# A minibinder against a cyanobacterial PadR-domain protein

The target was a transcription regulator PadR N-terminal domain-containing protein from Cyanophyceae.

Target sequence: MAKYKTNEVIVLSALEEDLLTVLMGKGEQYGLKILEIVNQARQLYKIPELKIGSLYPTLQRMEKQNLIVSQQLECRRYYSITAYGRDALTSTNAYRKQLAEYSGDLI

Starting binder: NFQNIEYSQFKSPRDILRYIKRQLPIFIREMIEFDREQRREEEEEEEEESEEEEEERLINMIKNAIDFQKDLILIILEAKQQHQQQQ

All structures were predicted, and each binding outcome was computed from them rather than measured.

## 1. F2T/F68A/L74Q

The mutant F2T/F68A/L74Q was computed to be unfavorable relative to the starting design. In the binder's second helix, F68 had rested against target L32, I52 and Y56, whereas alanine reached only Y56. Threonine at loop position 2 scarcely met target L32 and I52, and glutamine at 74 lost target C75. Reduced hydrophobic cover probably mattered, although no single mutation could be blamed.

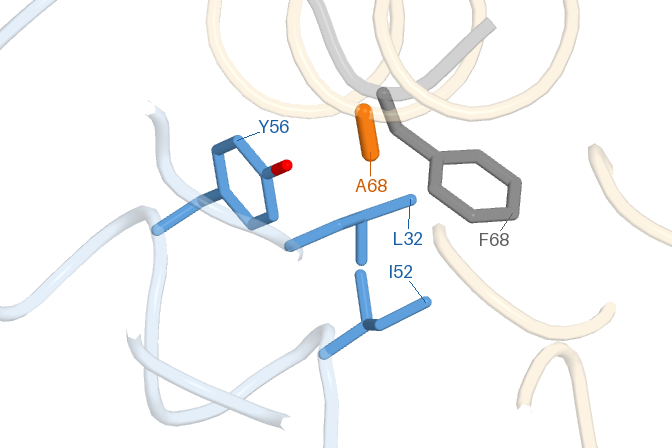
F68A beside target L32, I52 and Y56, with the old side chain gray, the new one orange and target residues blue. Throughout, dashed lines are the polar contacts of just the one model drawn; a bond that most other predictions lack is treated as absent in the text.

## 2. I73T

Predicted affinity fell with I73T, so the starting design was retained. Neither side chain at this second-helix position touched the target consistently, leaving the result unexplained by contacts. Threonine may have supported the binder's fold less well.

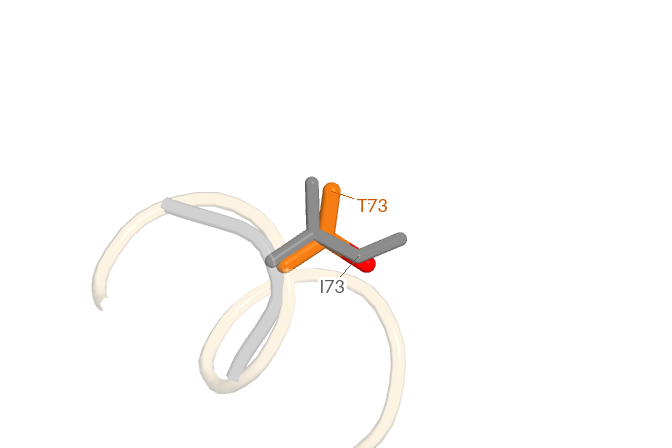
I73T, with no target residue near enough to be drawn.

## 3. L74G

L74G raised predicted affinity and was carried forward. The second-helix leucine had lain against target C75 and R76, which glycine only grazed. Binder I75 gained contact with target Y30, while binder D71 lost its salt bridge to target R76. Removing bulk may have let the helix settle differently, though these contacts did not clearly account for the gain.

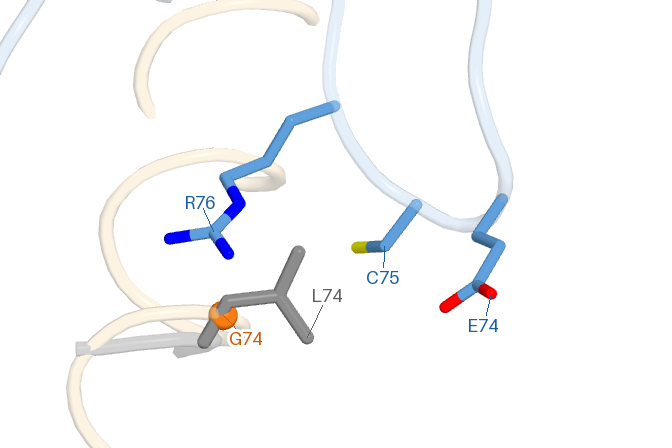
L74G beside target E74, C75 and R76.

## 4. M31Y/F34Y/K63E

Adding M31Y/F34Y/K63E was computed to be favorable, and all three joined L74G in the best design so far. In the binder's first helix, Y31 kept methionine's contact with target P57 but not G53. Binder Y34 preserved the ring's packing against target S54 and P57 and added a hydrogen bond to R61.

In the second helix, E63 formed a hydrogen bond to target Q60, which lysine had hardly reached, while binder N60 lost its backbone bond to that residue. Adding polar groups while retaining packing plausibly helped, but this mutant alone could not apportion the credit.

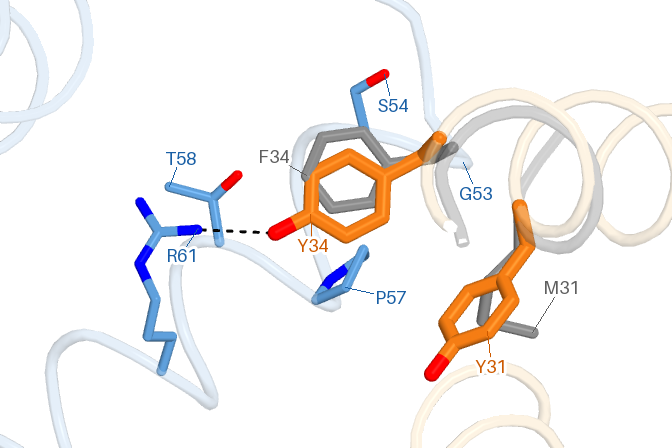
F34Y and M31Y with target G53, S54, P57, T58 and R61.

## 5. F68R

With F68R, predicted affinity fell sharply below that of the best design so far. The binder's phenylalanine had covered target L32, I52 and Y56; the arginine mutant could not be placed reliably. A likely cause was the cost of burying a charge against this largely nonpolar patch.

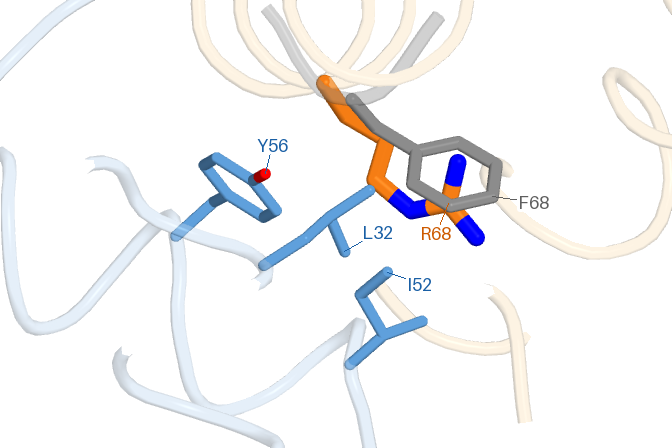
F68R beside target L32, I52 and Y56.

## 6. D71L

D71L was computed to be strongly unfavorable. From the binder's second helix, aspartate had formed hydrogen bonds to the backbone of target G31 and L32 and to Y56, while touching Y30 and R76. Leucine has a similar shape but no side-chain hydrogen-bond acceptor, which may explain why no dependable binding arrangement emerged.

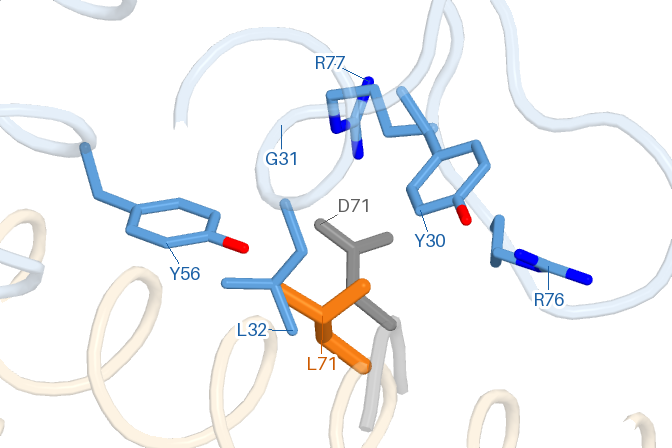
D71L, laid onto the earlier design's pose, with target Y30, G31, L32, Y56, R76 and R77.

## 7. Y31M

The reversion Y31M caused a large fall in predicted affinity. Methionine still met target P57 and regained G53, and binder D67 gained packing against target R77, but the hydrogen bond between binder E63 and target Q60 disappeared. This single mutation isolated Y31 as important in the best design so far. Since methionine also reached the target, side-chain shape or polarity probably mattered more than contact alone.

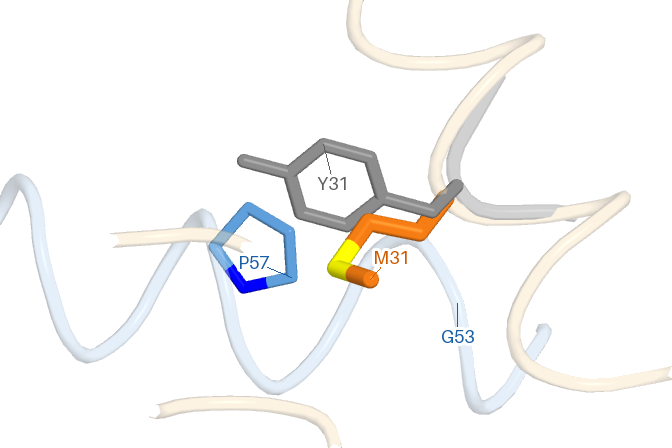
Y31M beside target G53 and P57.

## 8. Y31S/F68Y/D71V

Predicted affinity dropped steeply for Y31S/F68Y/D71V, and the binder's placement became uncertain. The mutations removed the ring over target P57, added a hydroxyl at the patch around target L32, and eliminated the carboxylate that bonded to the target backbone. Given D71L, losing aspartate might have sufficed, but the effects were not separated.

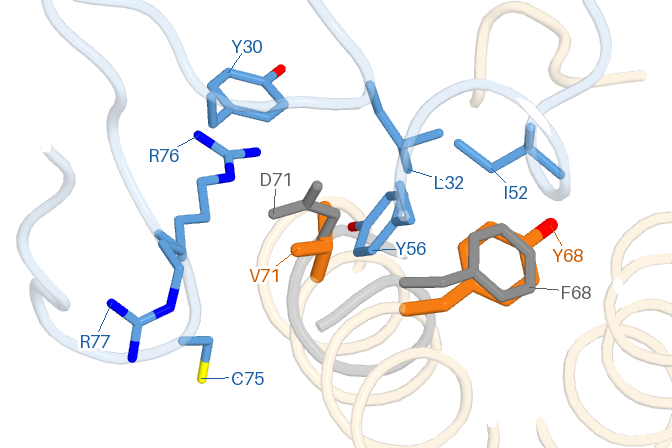
D71V and F68Y with target Y30, L32, I52, Y56, C75, R76 and R77.

## 9. K21D/E53D/N64T

K21D/E53D/N64T left predicted affinity about the same and was not adopted. Binder positions 21 and 53 lacked persistent target contacts before and after. In the second helix, N64 had touched target Y56 and P57 and hydrogen-bonded to Q60; threonine simply lay against Y56 and Q60. That bond was perhaps dispensable, or offset by new contacts such as a hydrogen bond from binder N60 to target K64.

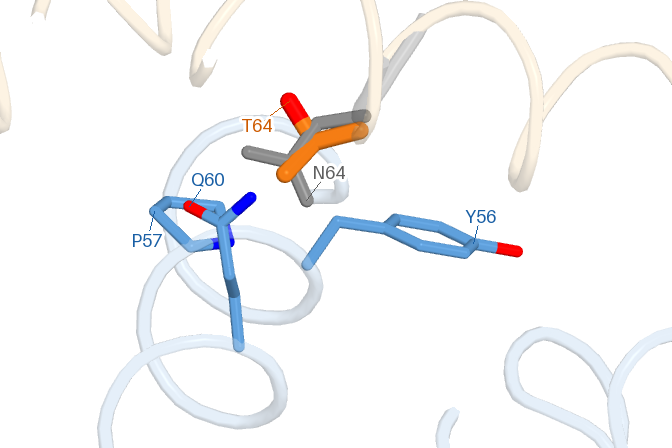
N64T beside target Y56, P57 and Q60.

## 10. D67W/L72Y/E78L

The second-helix mutant D67W/L72Y/E78L was computed to be highly unfavorable. Tryptophan spread across target Y56, Q72 and R77, and tyrosine met target L32 more fully. However, the salt bridges from binder D67 to target R77 and from binder E78 to target R76 vanished, and binder E6 approached the like-charged target E36. Extra packing apparently could not replace charge pairing, although crowding by the larger rings may also have contributed.

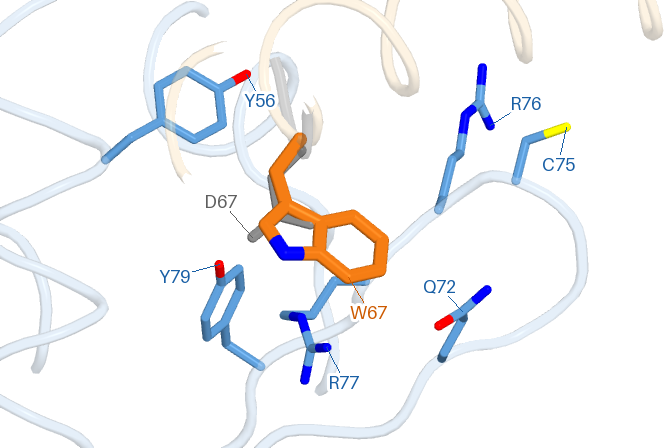
D67W with target Y56, Q72, C75, R76, R77 and Y79.

## 11. F68L

F68L was computed to be roughly neutral, and phenylalanine stayed. Leucine maintained the contacts with target L32, I52 and Y56, while binder F2 gained target L35 and binder L72 gained target L32. Set beside F68R, this suggested that the patch needed a nonpolar side chain of adequate reach, with aromaticity optional.

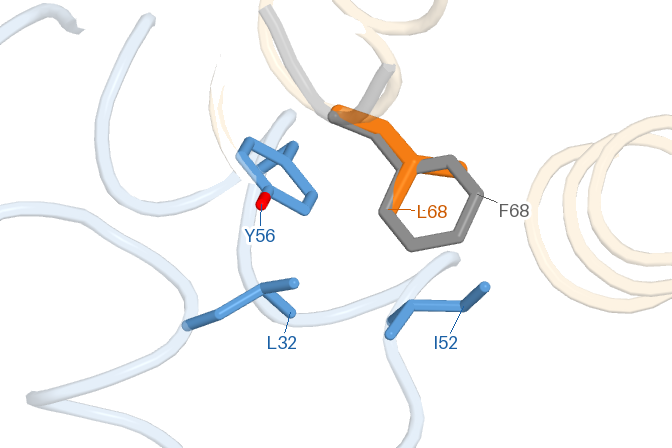
F68L beside target L32, I52 and Y56.

## 12. Y31R

Predicted affinity hardly moved with Y31R, which was not kept. Arginine lay against target P57 as tyrosine had. Both offer a flat group and a polar end, features that might explain why they served where methionine did not.

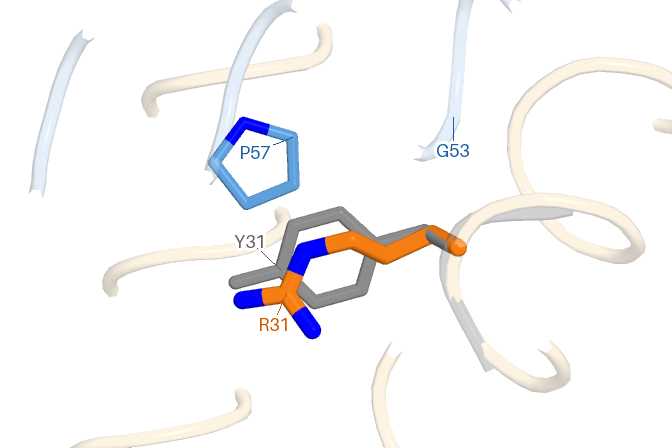
Y31R beside target G53 and P57.

## 13. E30Y

E30Y made little difference to predicted affinity, so glutamate remained. From the binder's first helix, it had touched target K51 and G53 and hydrogen-bonded to the backbone of I52 and G53. Tyrosine retained only the K51 contact. These backbone bonds seemed to bring little net benefit, perhaps because water could replace them.

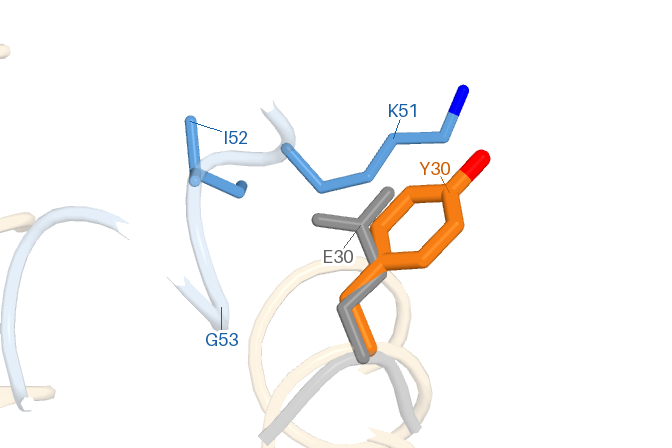
Binder mutation E30Y with target K51, I52 and G53.

## 14. D71F

A large loss of predicted affinity followed D71F. The binder took up a different pose, with phenylalanine against target Y56, P57 and Q60, and the aspartate's hydrogen bonds to target G31, L32 and Y56 were gone. Together with D71L, this suggested that the carboxylate helped fix the binder's position.

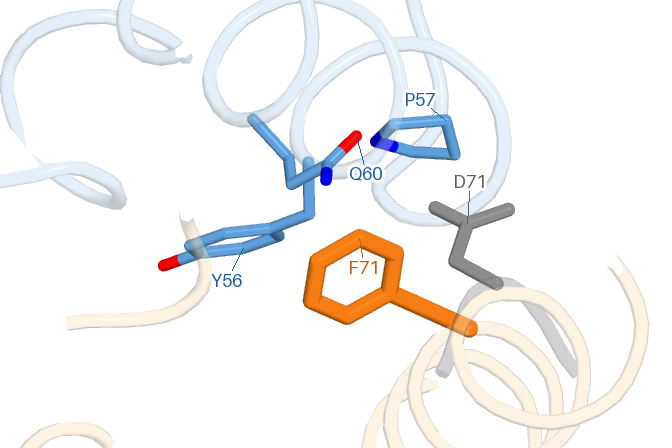
D71F, with the old binder laid onto the new pose, beside target Y56, P57 and Q60.

## 15. E63I

The mutation E63I was computed to be about neutral and was set aside. Isoleucine only brushed target Q60, to which glutamate had hydrogen-bonded. That bond therefore appeared dispensable, making its loss an unlikely explanation for the Y31M result.

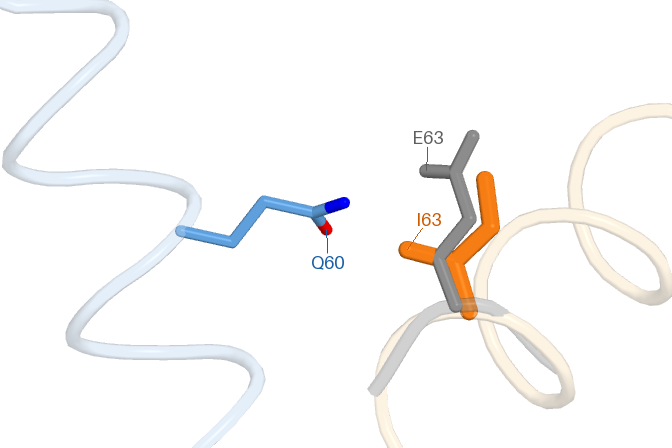
E63I beside target Q60.

## 16. N64S

With N64S, predicted affinity was essentially unchanged, and asparagine was retained. Serine kept a hydrogen bond to target Q60 but gave up packing against Y56 and P57, while binder N60 regained its backbone bond to Q60. As with threonine, the position seemed tolerant of a small polar replacement.

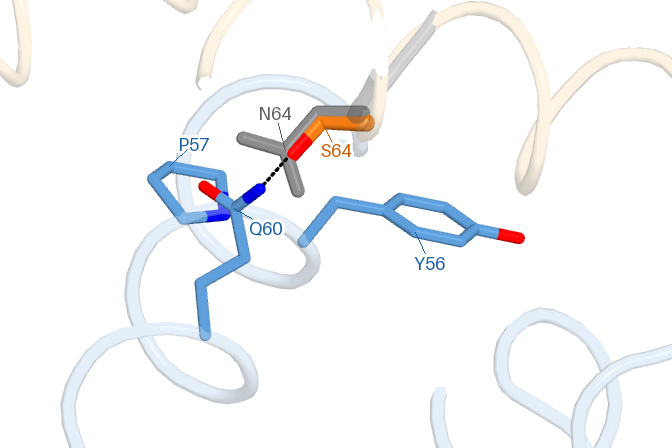
N64S beside target Y56, P57 and Q60.

## 17. Y31V/F68I/L72F

Y31V/F68I/L72F lowered predicted affinity greatly. Valine lost target P57 and only skimmed G53. Isoleucine held target I52 and Y56 but lost L32, which binder F72 now contacted, and binder K70 came near the like-charged target R77. The shorter, branched side chains may have covered the surface poorly, though their individual effects remained unresolved.

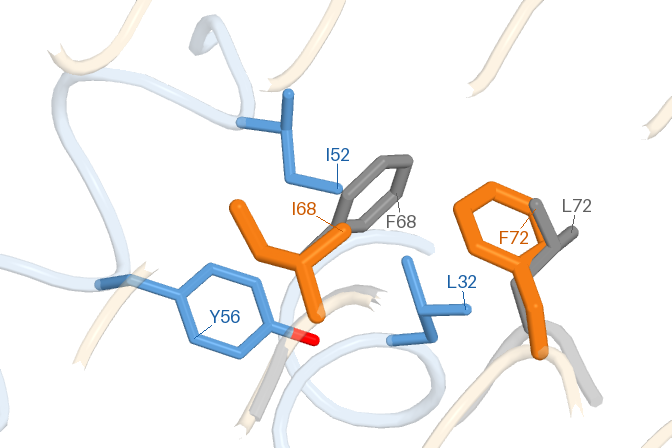
F68I and L72F with target L32, I52 and Y56.

## The resulting design and the target's preferences

The best design overall was mutant 4, which carried M31Y/F34Y/K63E/L74G. Its predicted affinity exceeded that of the starting design, and its interface was modelled with confidence.

Final binder: NFQNIEYSQFKSPRDILRYIKRQLPIFIREYIEYDREQRREEEEEEEEESEEEEEERLINMIENAIDFQKDLIGIILEAKQQHQQQQ

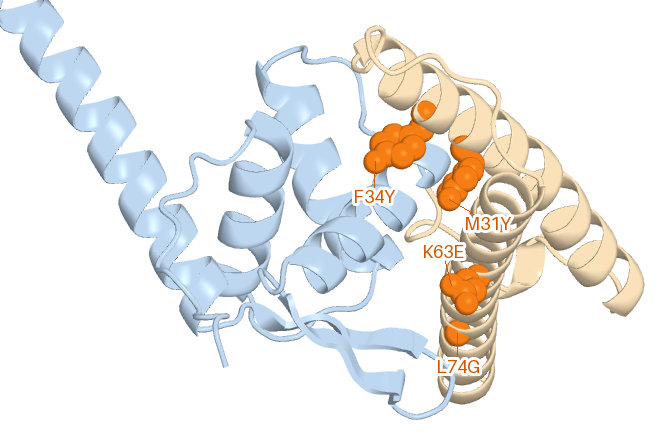
The whole final complex, with the target pale blue, the binder pale orange and side chains that differ from the start as orange spheres.

The predictions favored a binder anchored by aspartate at 71, hydrogen-bonded to target Y56 and the backbone of G31 and L32. Beside it, they favored phenylalanine or leucine at 68 to cover target L32, I52 and Y56. In the first helix, tyrosine or arginine at 31 suited target P57.

Glycine was preferred to leucine at binder position 74. Tyrosine at 34, reaching target R61, and acidic residues at 67 and 78, facing target R77 and R76, were supported only by combined mutations. Binder positions 30, 63 and 64 tolerated the replacements tried, even where hydrogen bonds were lost.

The predictions argued against hydrophobic residues at binder position 71, arginine at 68, methionine at 31 and threonine at 73. Less directly, they discouraged small side chains at 31 or 68 and trading the salt bridges for nonpolar bulk.